Biochemist: The target is the thioredoxin-dependent peroxiredoxin of Candidatus Methanomassiliicoccus intestinalis.

Target sequence: MSDTQLKSGDDAPSFKLDSAEGEISLSDFKKIILYFYSKDNTSGCTKQAVSFNESYESFKKMEYEIIGISKDTVSSHKKFAEKYGLKFHLLSDPDCKTAEAYGVRKEKMMYGKKVMGTVRSAFIIEEGKIVSALYNIKAESSAESVLEALKINE

Starting minibinder: QSEFEKFFEAMLPVRDELVALIEKNPNVSEKKQIKLKAPVLRKFYKKHGKHYNKLIKKYAKSDDKDFVRIMNKYADDEELMNVLMIEEFLELLN

In silico complex, binder last:
């Protein structure tokens, strides 16, 4: 059962996932902007990645590391990051276990069959705790949504 | 490789065309994206709609476990889902 959404104050589910920069764990960084997206090189996910990349320096100034997670391979992530000049980490979650733990997988019906999809979401994590959990965010304004949440939780 | 999976693979060039189209138009609204994608999708549907409808009707009524597996494999691919859910996509223009 993975439809339970996280909230402020919850322990952030741990992860240890591969990337182009090697294996990255939740505990590697004190302050993380973590976001989940569905697939490299789709229009929505590209807009979202560019949104975070355009604000990269702002988040870095606040000492946040930006981490994106999808089920794509490390090879796919590497090509996606190179294509768009992405400055942050993309982690491979091929079995969607981390996405499920963060409550970002949602059941939907397609042609009478149950299918699982990814809810566009972002999380502010500080020292292993969820500071803010943002579900159902817009791709093109993802970074702005996180920046607004940071102001509210100051 | 199932008949449905082969059909999904035939949709990949259309999916790639949609992605390339939006990459050339990065700052358009969601509404304008739908309008930009529509001619590509109409061309695909005009050419393949009879085959598409036959396959969807067949597999929607079946207990075919490969259909569910394949749908889950591609459910997160926005542009491929535009092709698969083409009738629903085109209704957004009305």
């Amino acid at each position: 059962m993975s439809d339970t959404q996280l909230k402020s104050g919850d322990d952030a589910p741990s992860f240890k996932l591969d990337s182009a920069e090697g294996e990255i764990s939740l505990s590697d960084f004190k302050k993380i902007i973590l976001y989940f997206y569905s697939k490299d090189n789709t229009s929505g996910c590209t807009k979202q990645a560019v949104s975070f990349n355009e604000s990269y320096e702002s988040f870095k100034k606040m000492e946040y590391e930006i981490i994106g997670i999808s089920k794509d391979t490390v090879s796919s992530h590497k090509k996606f990051a190179e294509k768009y000049g992405l400055k942050f980490h993309l982690l491979s979650d091929p079995d969607c276990k981390t996405a499920e733990a963060y409550g970002v997988r949602k059941e939907k019906m397609m042609y009478g069959k149950k299918v699982m999809g990814t809810v566009r979401s972002a999380f502010i994590i500080e020292e292993g705790k969820i500071v803010s959990a943002l579900y159902n965010i817009k791709a093109e304004s993802s970074a702005e949504s996180v920046l607004e949440a940071l102001k509210i939780n100051e | 490789q199932s008949e449905f999976e082969k059909f999904f693979e035939a949709m990949l060039p259309v999916r790639d065309e949609l992605v390339a189209l939006i990459e050339k138009n990065p700052n358009v609204s969601e509404k304008k994206q739908i309008k930009l994608k529509a001619p590509v999708l109409r061309k695909f549907y005009k050419k393949h709609g009879k085959h598409y409808n036959k396959l969807i009707k067949k597999y929607a009524k079946s207990d075919d476990k490969d259909f569910v597996r394949i749908m889950n494999k591609y459910a997160d691919d926005e542009e491929l889902m535009n092709v698969l859910m083409i009738e629903e996509f085109l209704e957004l223009l009305n």

Structural biologist: Every structure and binding outcome here is computed, and none has been checked by experiment.

Biochemist: The first round is E23K, in binder helix 1, where the glutamate forms a salt bridge with target K83 and a hydrogen bond with Y84. Is predicted binding impaired?

Structural biologist: Yes, severely, and no reliable bound arrangement emerges. Reversing the charge probably turns attraction to target K83 into repulsion. The starting design remains the incumbent, our best so far.

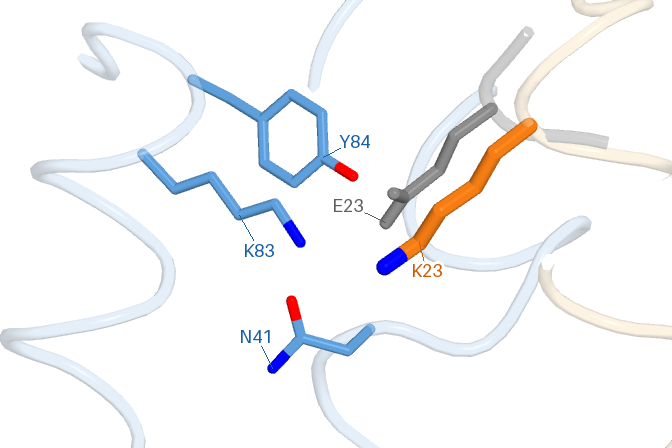
E23K near target N41, K83 and Y84, with the old side chain gray, the new one orange and target residues blue. Throughout, dashed lines are the polar contacts of just the one model drawn; the text counts only contacts that most of the models share.

Biochemist: R15, also in helix 1, hydrogen-bonds to the backbone of target N41. Tell me whether R15Y leaves modelled binding better or worse.

Structural biologist: Worse, with the binder's placement uncertain. Tyrosine presumably cannot reproduce arginine's flexible reach to that backbone. R15 stays.

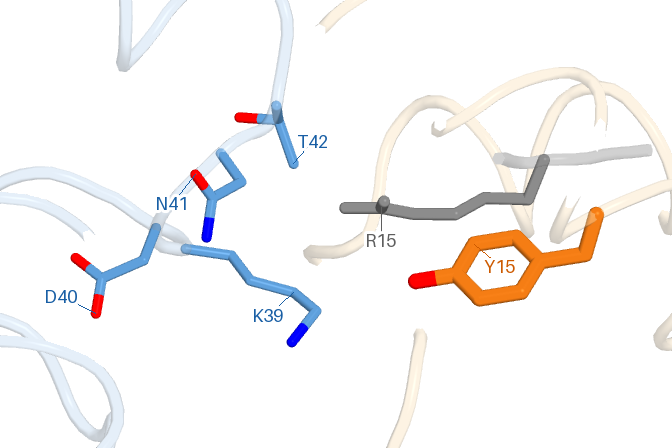
R15Y near target K39, D40, N41 and T42.

Biochemist: Binder loop residue D76 forms salt bridges with target K71 and R105 and hydrogen bonds with S38 and T118. Does D76G leave predicted binding intact?

Structural biologist: No, it impairs it, and the complex cannot be modelled with confidence. Glycine removes the carboxylate from between those positive charges and may loosen the loop too.

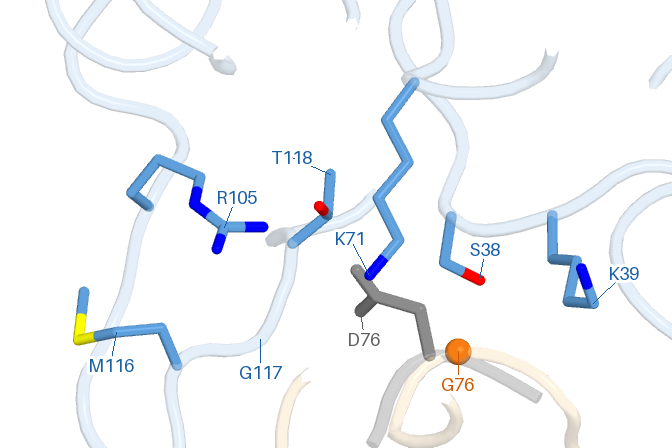
D76G near target S38, K71, R105 and T118.

Biochemist: Is D76Q, which puts an amide in that same network, expected to bind better, worse or the same as the incumbent?

Structural biologist: Worse, again without a dependable structure. Glutamine can hydrogen-bond but is longer and neutral, so polarity alone seems insufficient. We keep D76.

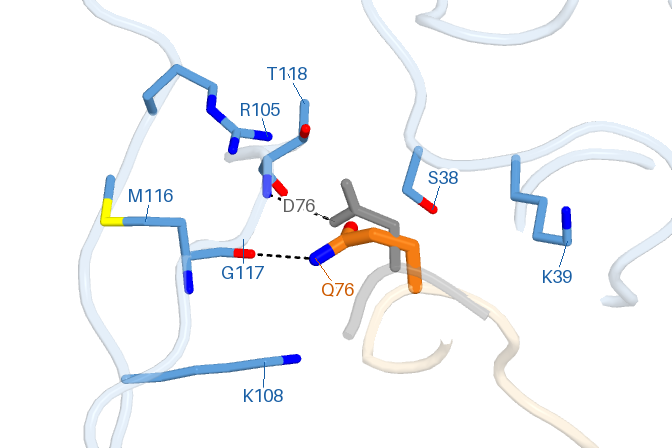
D76Q near target S38, R105 and T118.

Biochemist: M71 in binder helix 3 rests against target M110. Can M71L be regarded as beneficial?

Structural biologist: Yes, predicted binding improves. Leucine keeps target M110 and adds K113 and V115, while binder E78 gains contact with target T42. A branched, less flexible side chain may fit this largely nonpolar strand surface more snugly. This becomes the incumbent.

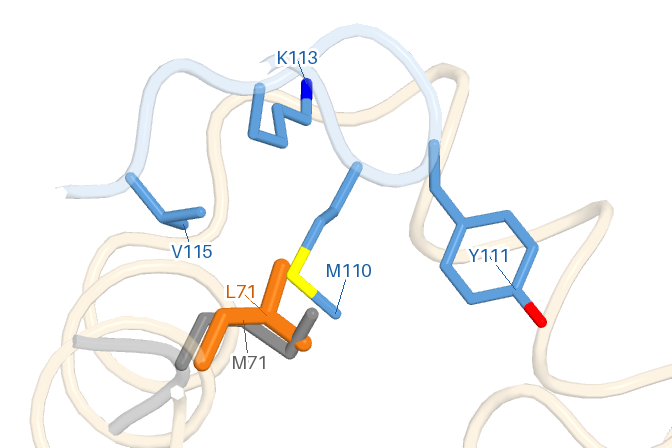
M71L near target M110, K113 and V115.

Biochemist: Next door, binder N72 touches target V115 and hydrogen-bonds to the M116 backbone. Does N72Q impair modelled binding?

Structural biologist: Not at all, it enhances it. Glutamine keeps both interactions and also lies against target M116, and binder A75 gains contact with target V115. The extra methylene probably adds packing while the amide still reaches the backbone. N72Q is carried forward.

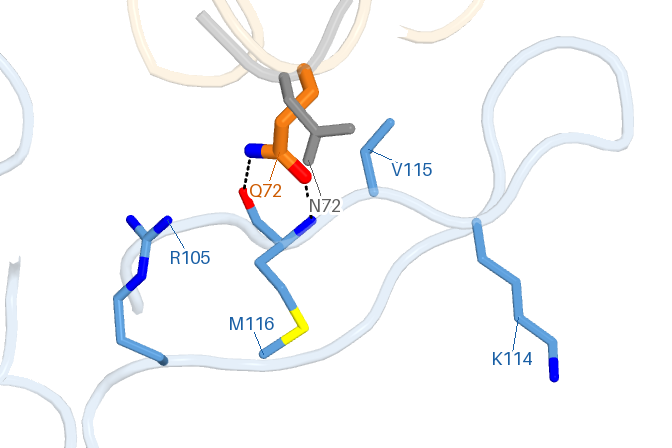
N72Q near target V115 and M116.

Biochemist: V19 in binder helix 1 only grazes target N41. Does V19L make predicted binding better or worse?

Structural biologist: Neither, it looks about equal. Leucine also just brushes that asparagine, so the extra carbon apparently finds little to do. The incumbent stands.

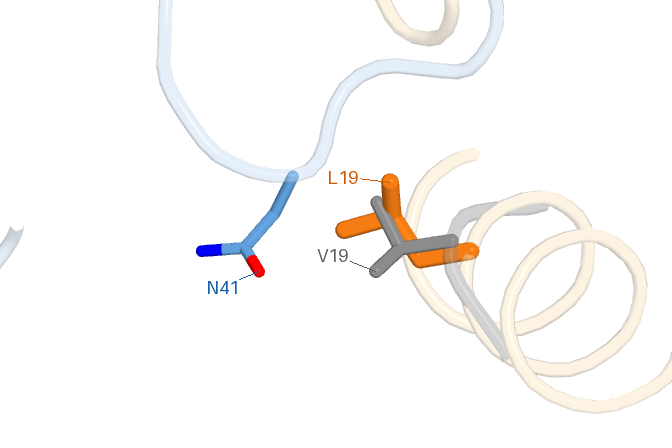
V19L near target N41.

Biochemist: K46 in binder helix 2 has no lasting contact with the target. Does K46D leave binding intact?

Structural biologist: Yes, essentially untouched in the prediction. Aspartate finds no partner either, which likely explains why this charge reversal is tolerated. It is not adopted.

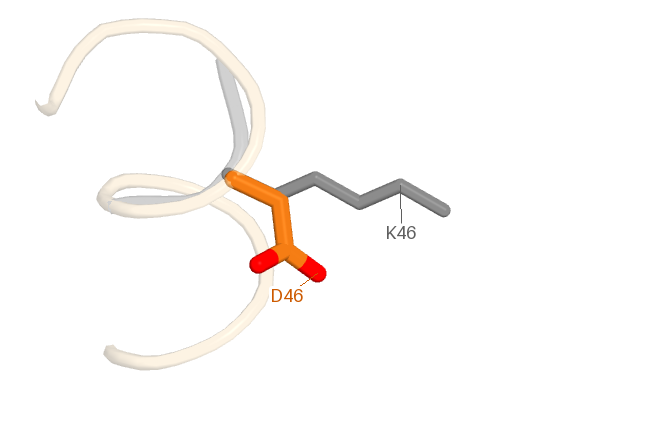
K46D, with no target residue close enough to draw.

Biochemist: D76Q returns, now alongside L71 and Q72, with the aspartate still engaging target S38, K71, R105 and T118. Is predicted binding better, worse or the same?

Structural biologist: Worse, but this time there is a structure to read. Glutamine retains hydrogen bonds to target S38 and T118 but loses the salt bridges and the bond to the T118 backbone. Elsewhere, binder E23 gains a bond to target Y84, and binder K37 loses one to target S43. The missing charge is the likeliest cause.

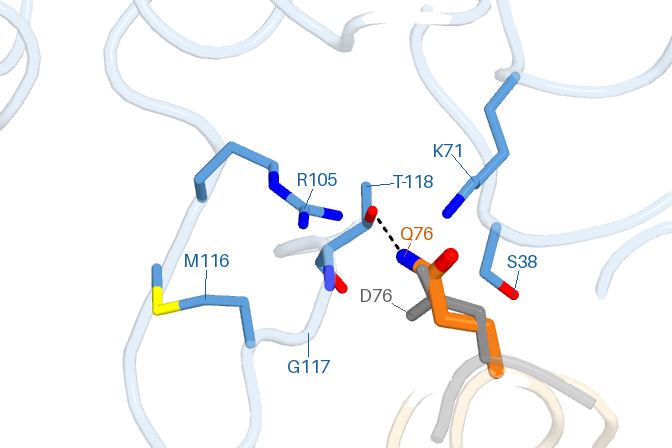
D76Q near target S38, K71, R105 and T118.

Biochemist: Binder loop residue N27 skims target V50 and E54. A60, in helix 2, touches target Y111 and bonds through its backbone to K113. Is N27V/A60Y beneficial?

Structural biologist: No, it is predicted to be strongly detrimental. Valine only grazes target K47, while tyrosine keeps alanine's contacts. Binder Q33 and K37 lose hydrogen bonds to target S43, though binder E23 and L84 gain contacts. The binder may have shifted, but neither edit can be blamed individually. Both are dropped.

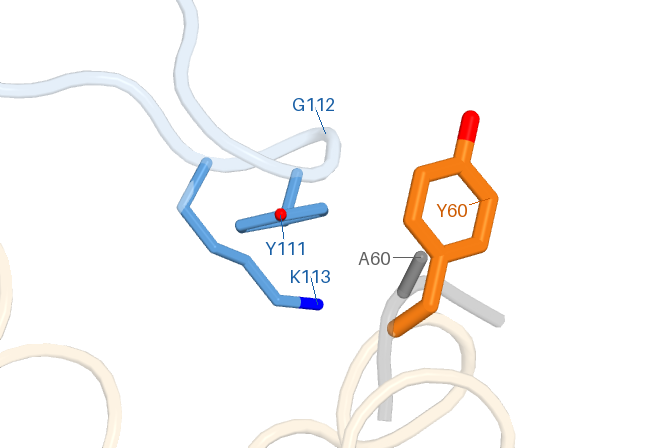
The A60Y edit of N27V/A60Y, near target Y111, G112 and K113.

Biochemist: Q33 in binder helix 2 hydrogen-bonds to target S43. Is computed binding impaired by Q33M?

Structural biologist: No, it is enhanced. Methionine trades that bond for packing against the serine. Binder P26 now meets target Y84, and binder N27 hydrogen-bonds to target K47, so the gain may come from better seating of the neighboring loop. This is the new incumbent.

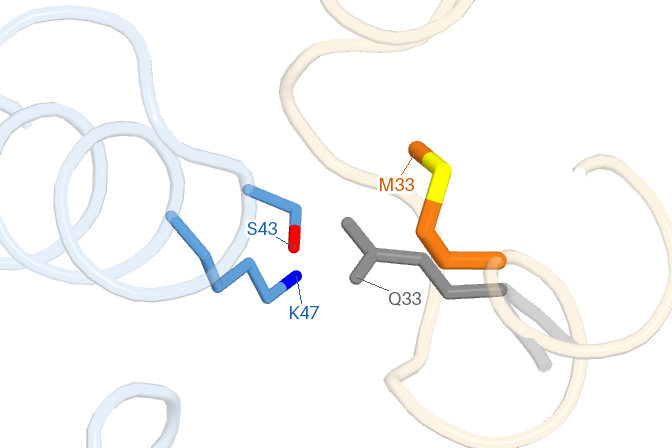
Q33M near target S43 and K47.

Biochemist: D76 still holds its salt bridges and hydrogen bonds. Tell me whether D76Y leaves predicted binding better or worse.

Structural biologist: Worse. Tyrosine lies against target S38, K71 and G117 and keeps the backbone bond to S38, but the salt bridges and T118 bonds vanish. As with glycine and glutamine, the charge is gone, and added surface does not seem to compensate.

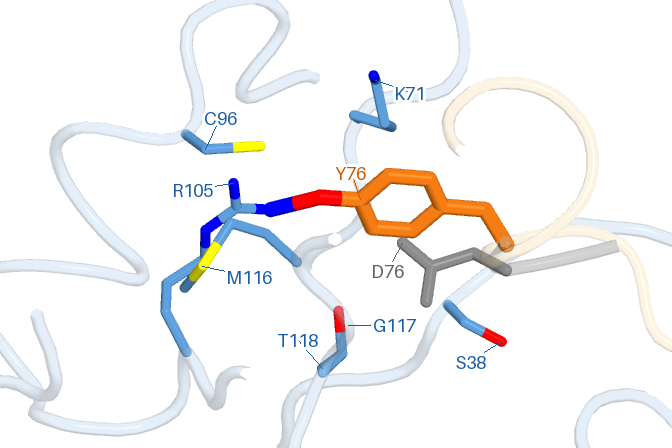
D76Y near target S38, K71, R105, G117 and T118.

Biochemist: F67 in binder helix 3 leans on target Y111 and K113. Does F67V leave modelled binding intact?

Structural biologist: Yes, about unchanged. Valine touches only target K113. Binder Y52 loses its bond to target Y111 and binder D76 loses some hydrogen bonding, while binder L84 gains contact with Y111, perhaps offsetting the losses. The ring looks dispensable, but the incumbent keeps it.

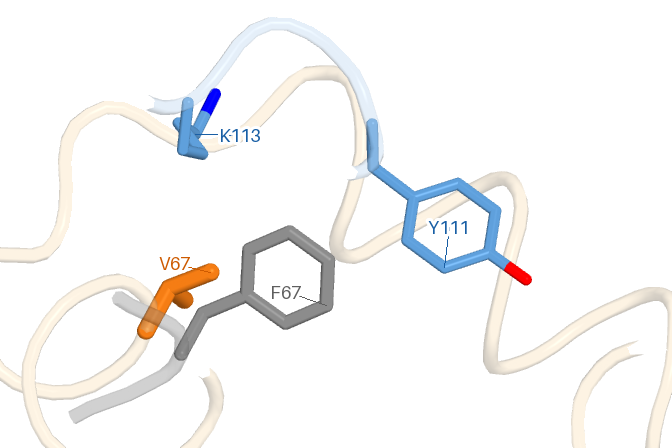
F67V near target Y111 and K113.

Biochemist: F67Y/E79F changes that same ring along with E79 in binder helix 4, which touches target T42 and hydrogen-bonds to the side chain and backbone of S43. Is expected binding better, worse or the same?

Structural biologist: Much worse, with no trustworthy placement of the binder. Losing the glutamate's hydrogen bonds is a plausible cause, but this round cannot separate the edits.

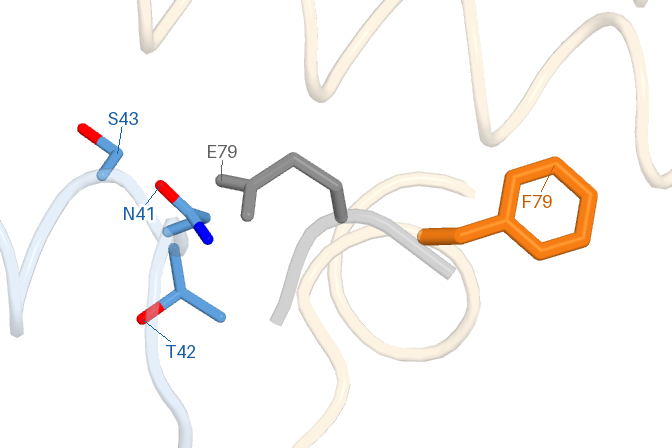
The E79F edit of F67Y/E79F, near target N41, T42 and S43.

Biochemist: Can E79N alone, at that contact with target T42 and S43, be regarded as beneficial?

Structural biologist: No, it is predicted to be detrimental. Asparagine bonds to the backbone of target N41 instead. Binder P26 and N27 lose their hold on target Y84 and K47, although other contacts appear. A shorter, neutral side chain probably cannot replace the carboxylate at S43.

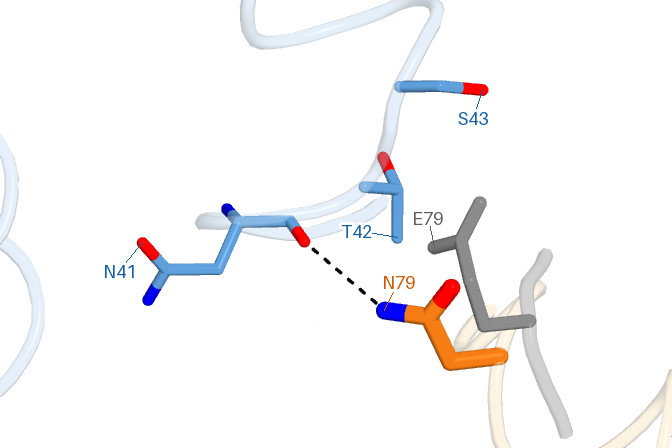
E79N near target N41, T42 and S43.

Biochemist: And does E79F by itself, replacing the same S43 partner, impair predicted binding?

Structural biologist: Yes, greatly. Phenylalanine makes no lasting target contact, and binder N27 loses target K47 and V50. The ring offers no hydrogen bonds, which may explain why it fares worse than asparagine. This edit could account for the earlier pair's drop, though F67Y alone is untested. E79 stays.

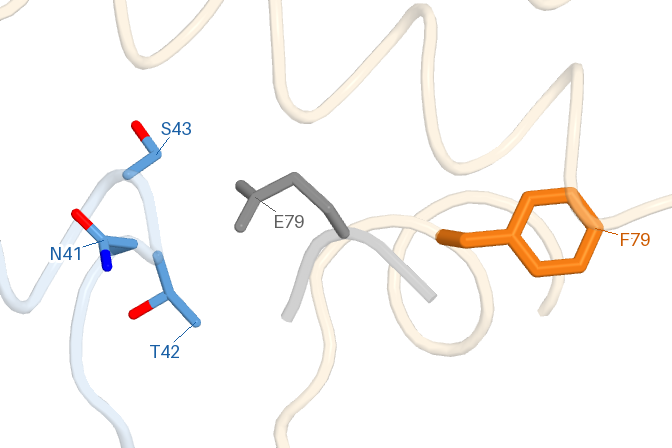
E79F near target N41, T42 and S43.

Biochemist: A10 and L12 in binder helix 1 make no steady contact with the target. Does A10D/L12F leave modelled binding better or worse?

Structural biologist: Better, though neither new residue engages the target. Binder L84 gains contact with target Y111, while binder N27 loses target V50 and binder M85 loses target M110. The contacts do not explain the gain, and neither edit can be credited alone. Both are kept.

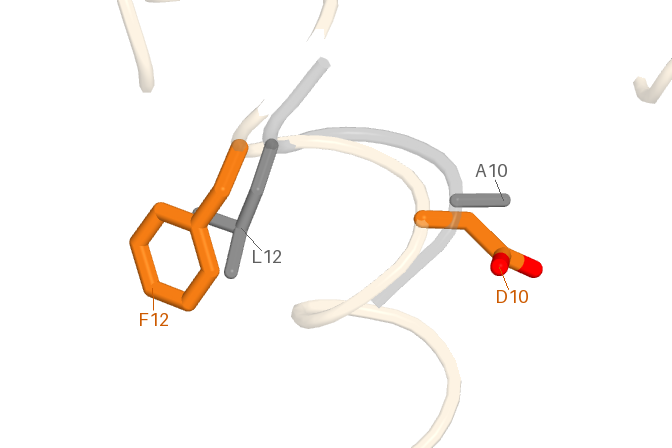
A10D/L12F, with no target residue close enough to draw.

Biochemist: Which design is best overall?

Structural biologist: That one, carrying A10D/L12F/Q33M/M71L/N72Q. It is predicted to bind far better than the start, with a confidently modelled interface.

Final sequence: QSEFEKFFEDMFPVRDELVALIEKNPNVSEKKMIKLKAPVLRKFYKKHGKHYNKLIKKYAKSDDKDFVRILQKYADDEELMNVLMIEEFLELLN

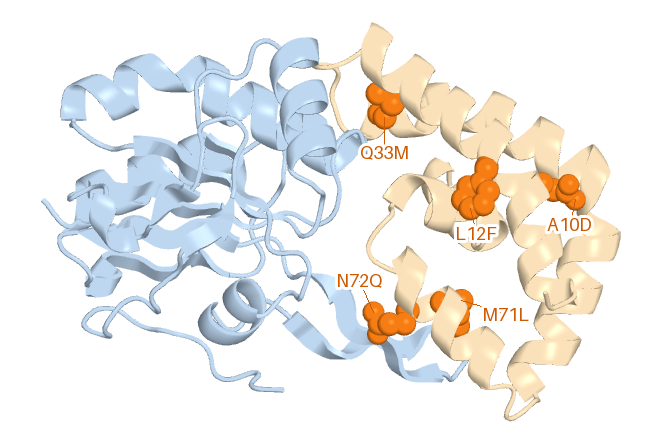
The final complex, with the target pale blue, the binder pale orange and side chains that differ from the start as orange spheres.

Biochemist: So what does this target want from a binder?

Structural biologist: The predictions favor acidic anchors: binder D76 between target K71 and R105, and binder E79 hydrogen-bonding to target S43. They also prefer glutamate to lysine at binder position 23, near target K83, and arginine to tyrosine at 15, although the starting salt bridge and hydrogen bond from those positions are absent in the final model.

Around the anchors, they favor modest improvements in packing. That means leucine at binder position 71 against target M110 and K113, glutamine at 72 along target V115 and M116 with its backbone bond preserved, and methionine at 33 against target S43. Binder residues Y52, I56, F67, L84 and M85 surround target Y111, though 67 tolerates valine. The edits at 19 and 46 make little difference, while the pair at 10 and 12 helps for unclear reasons.

The predictions argue against a positive charge facing target K83, against combining N27V with A60Y, and against replacing the carboxylate at binder position 76 or 79, whether with an amide or an aromatic ring.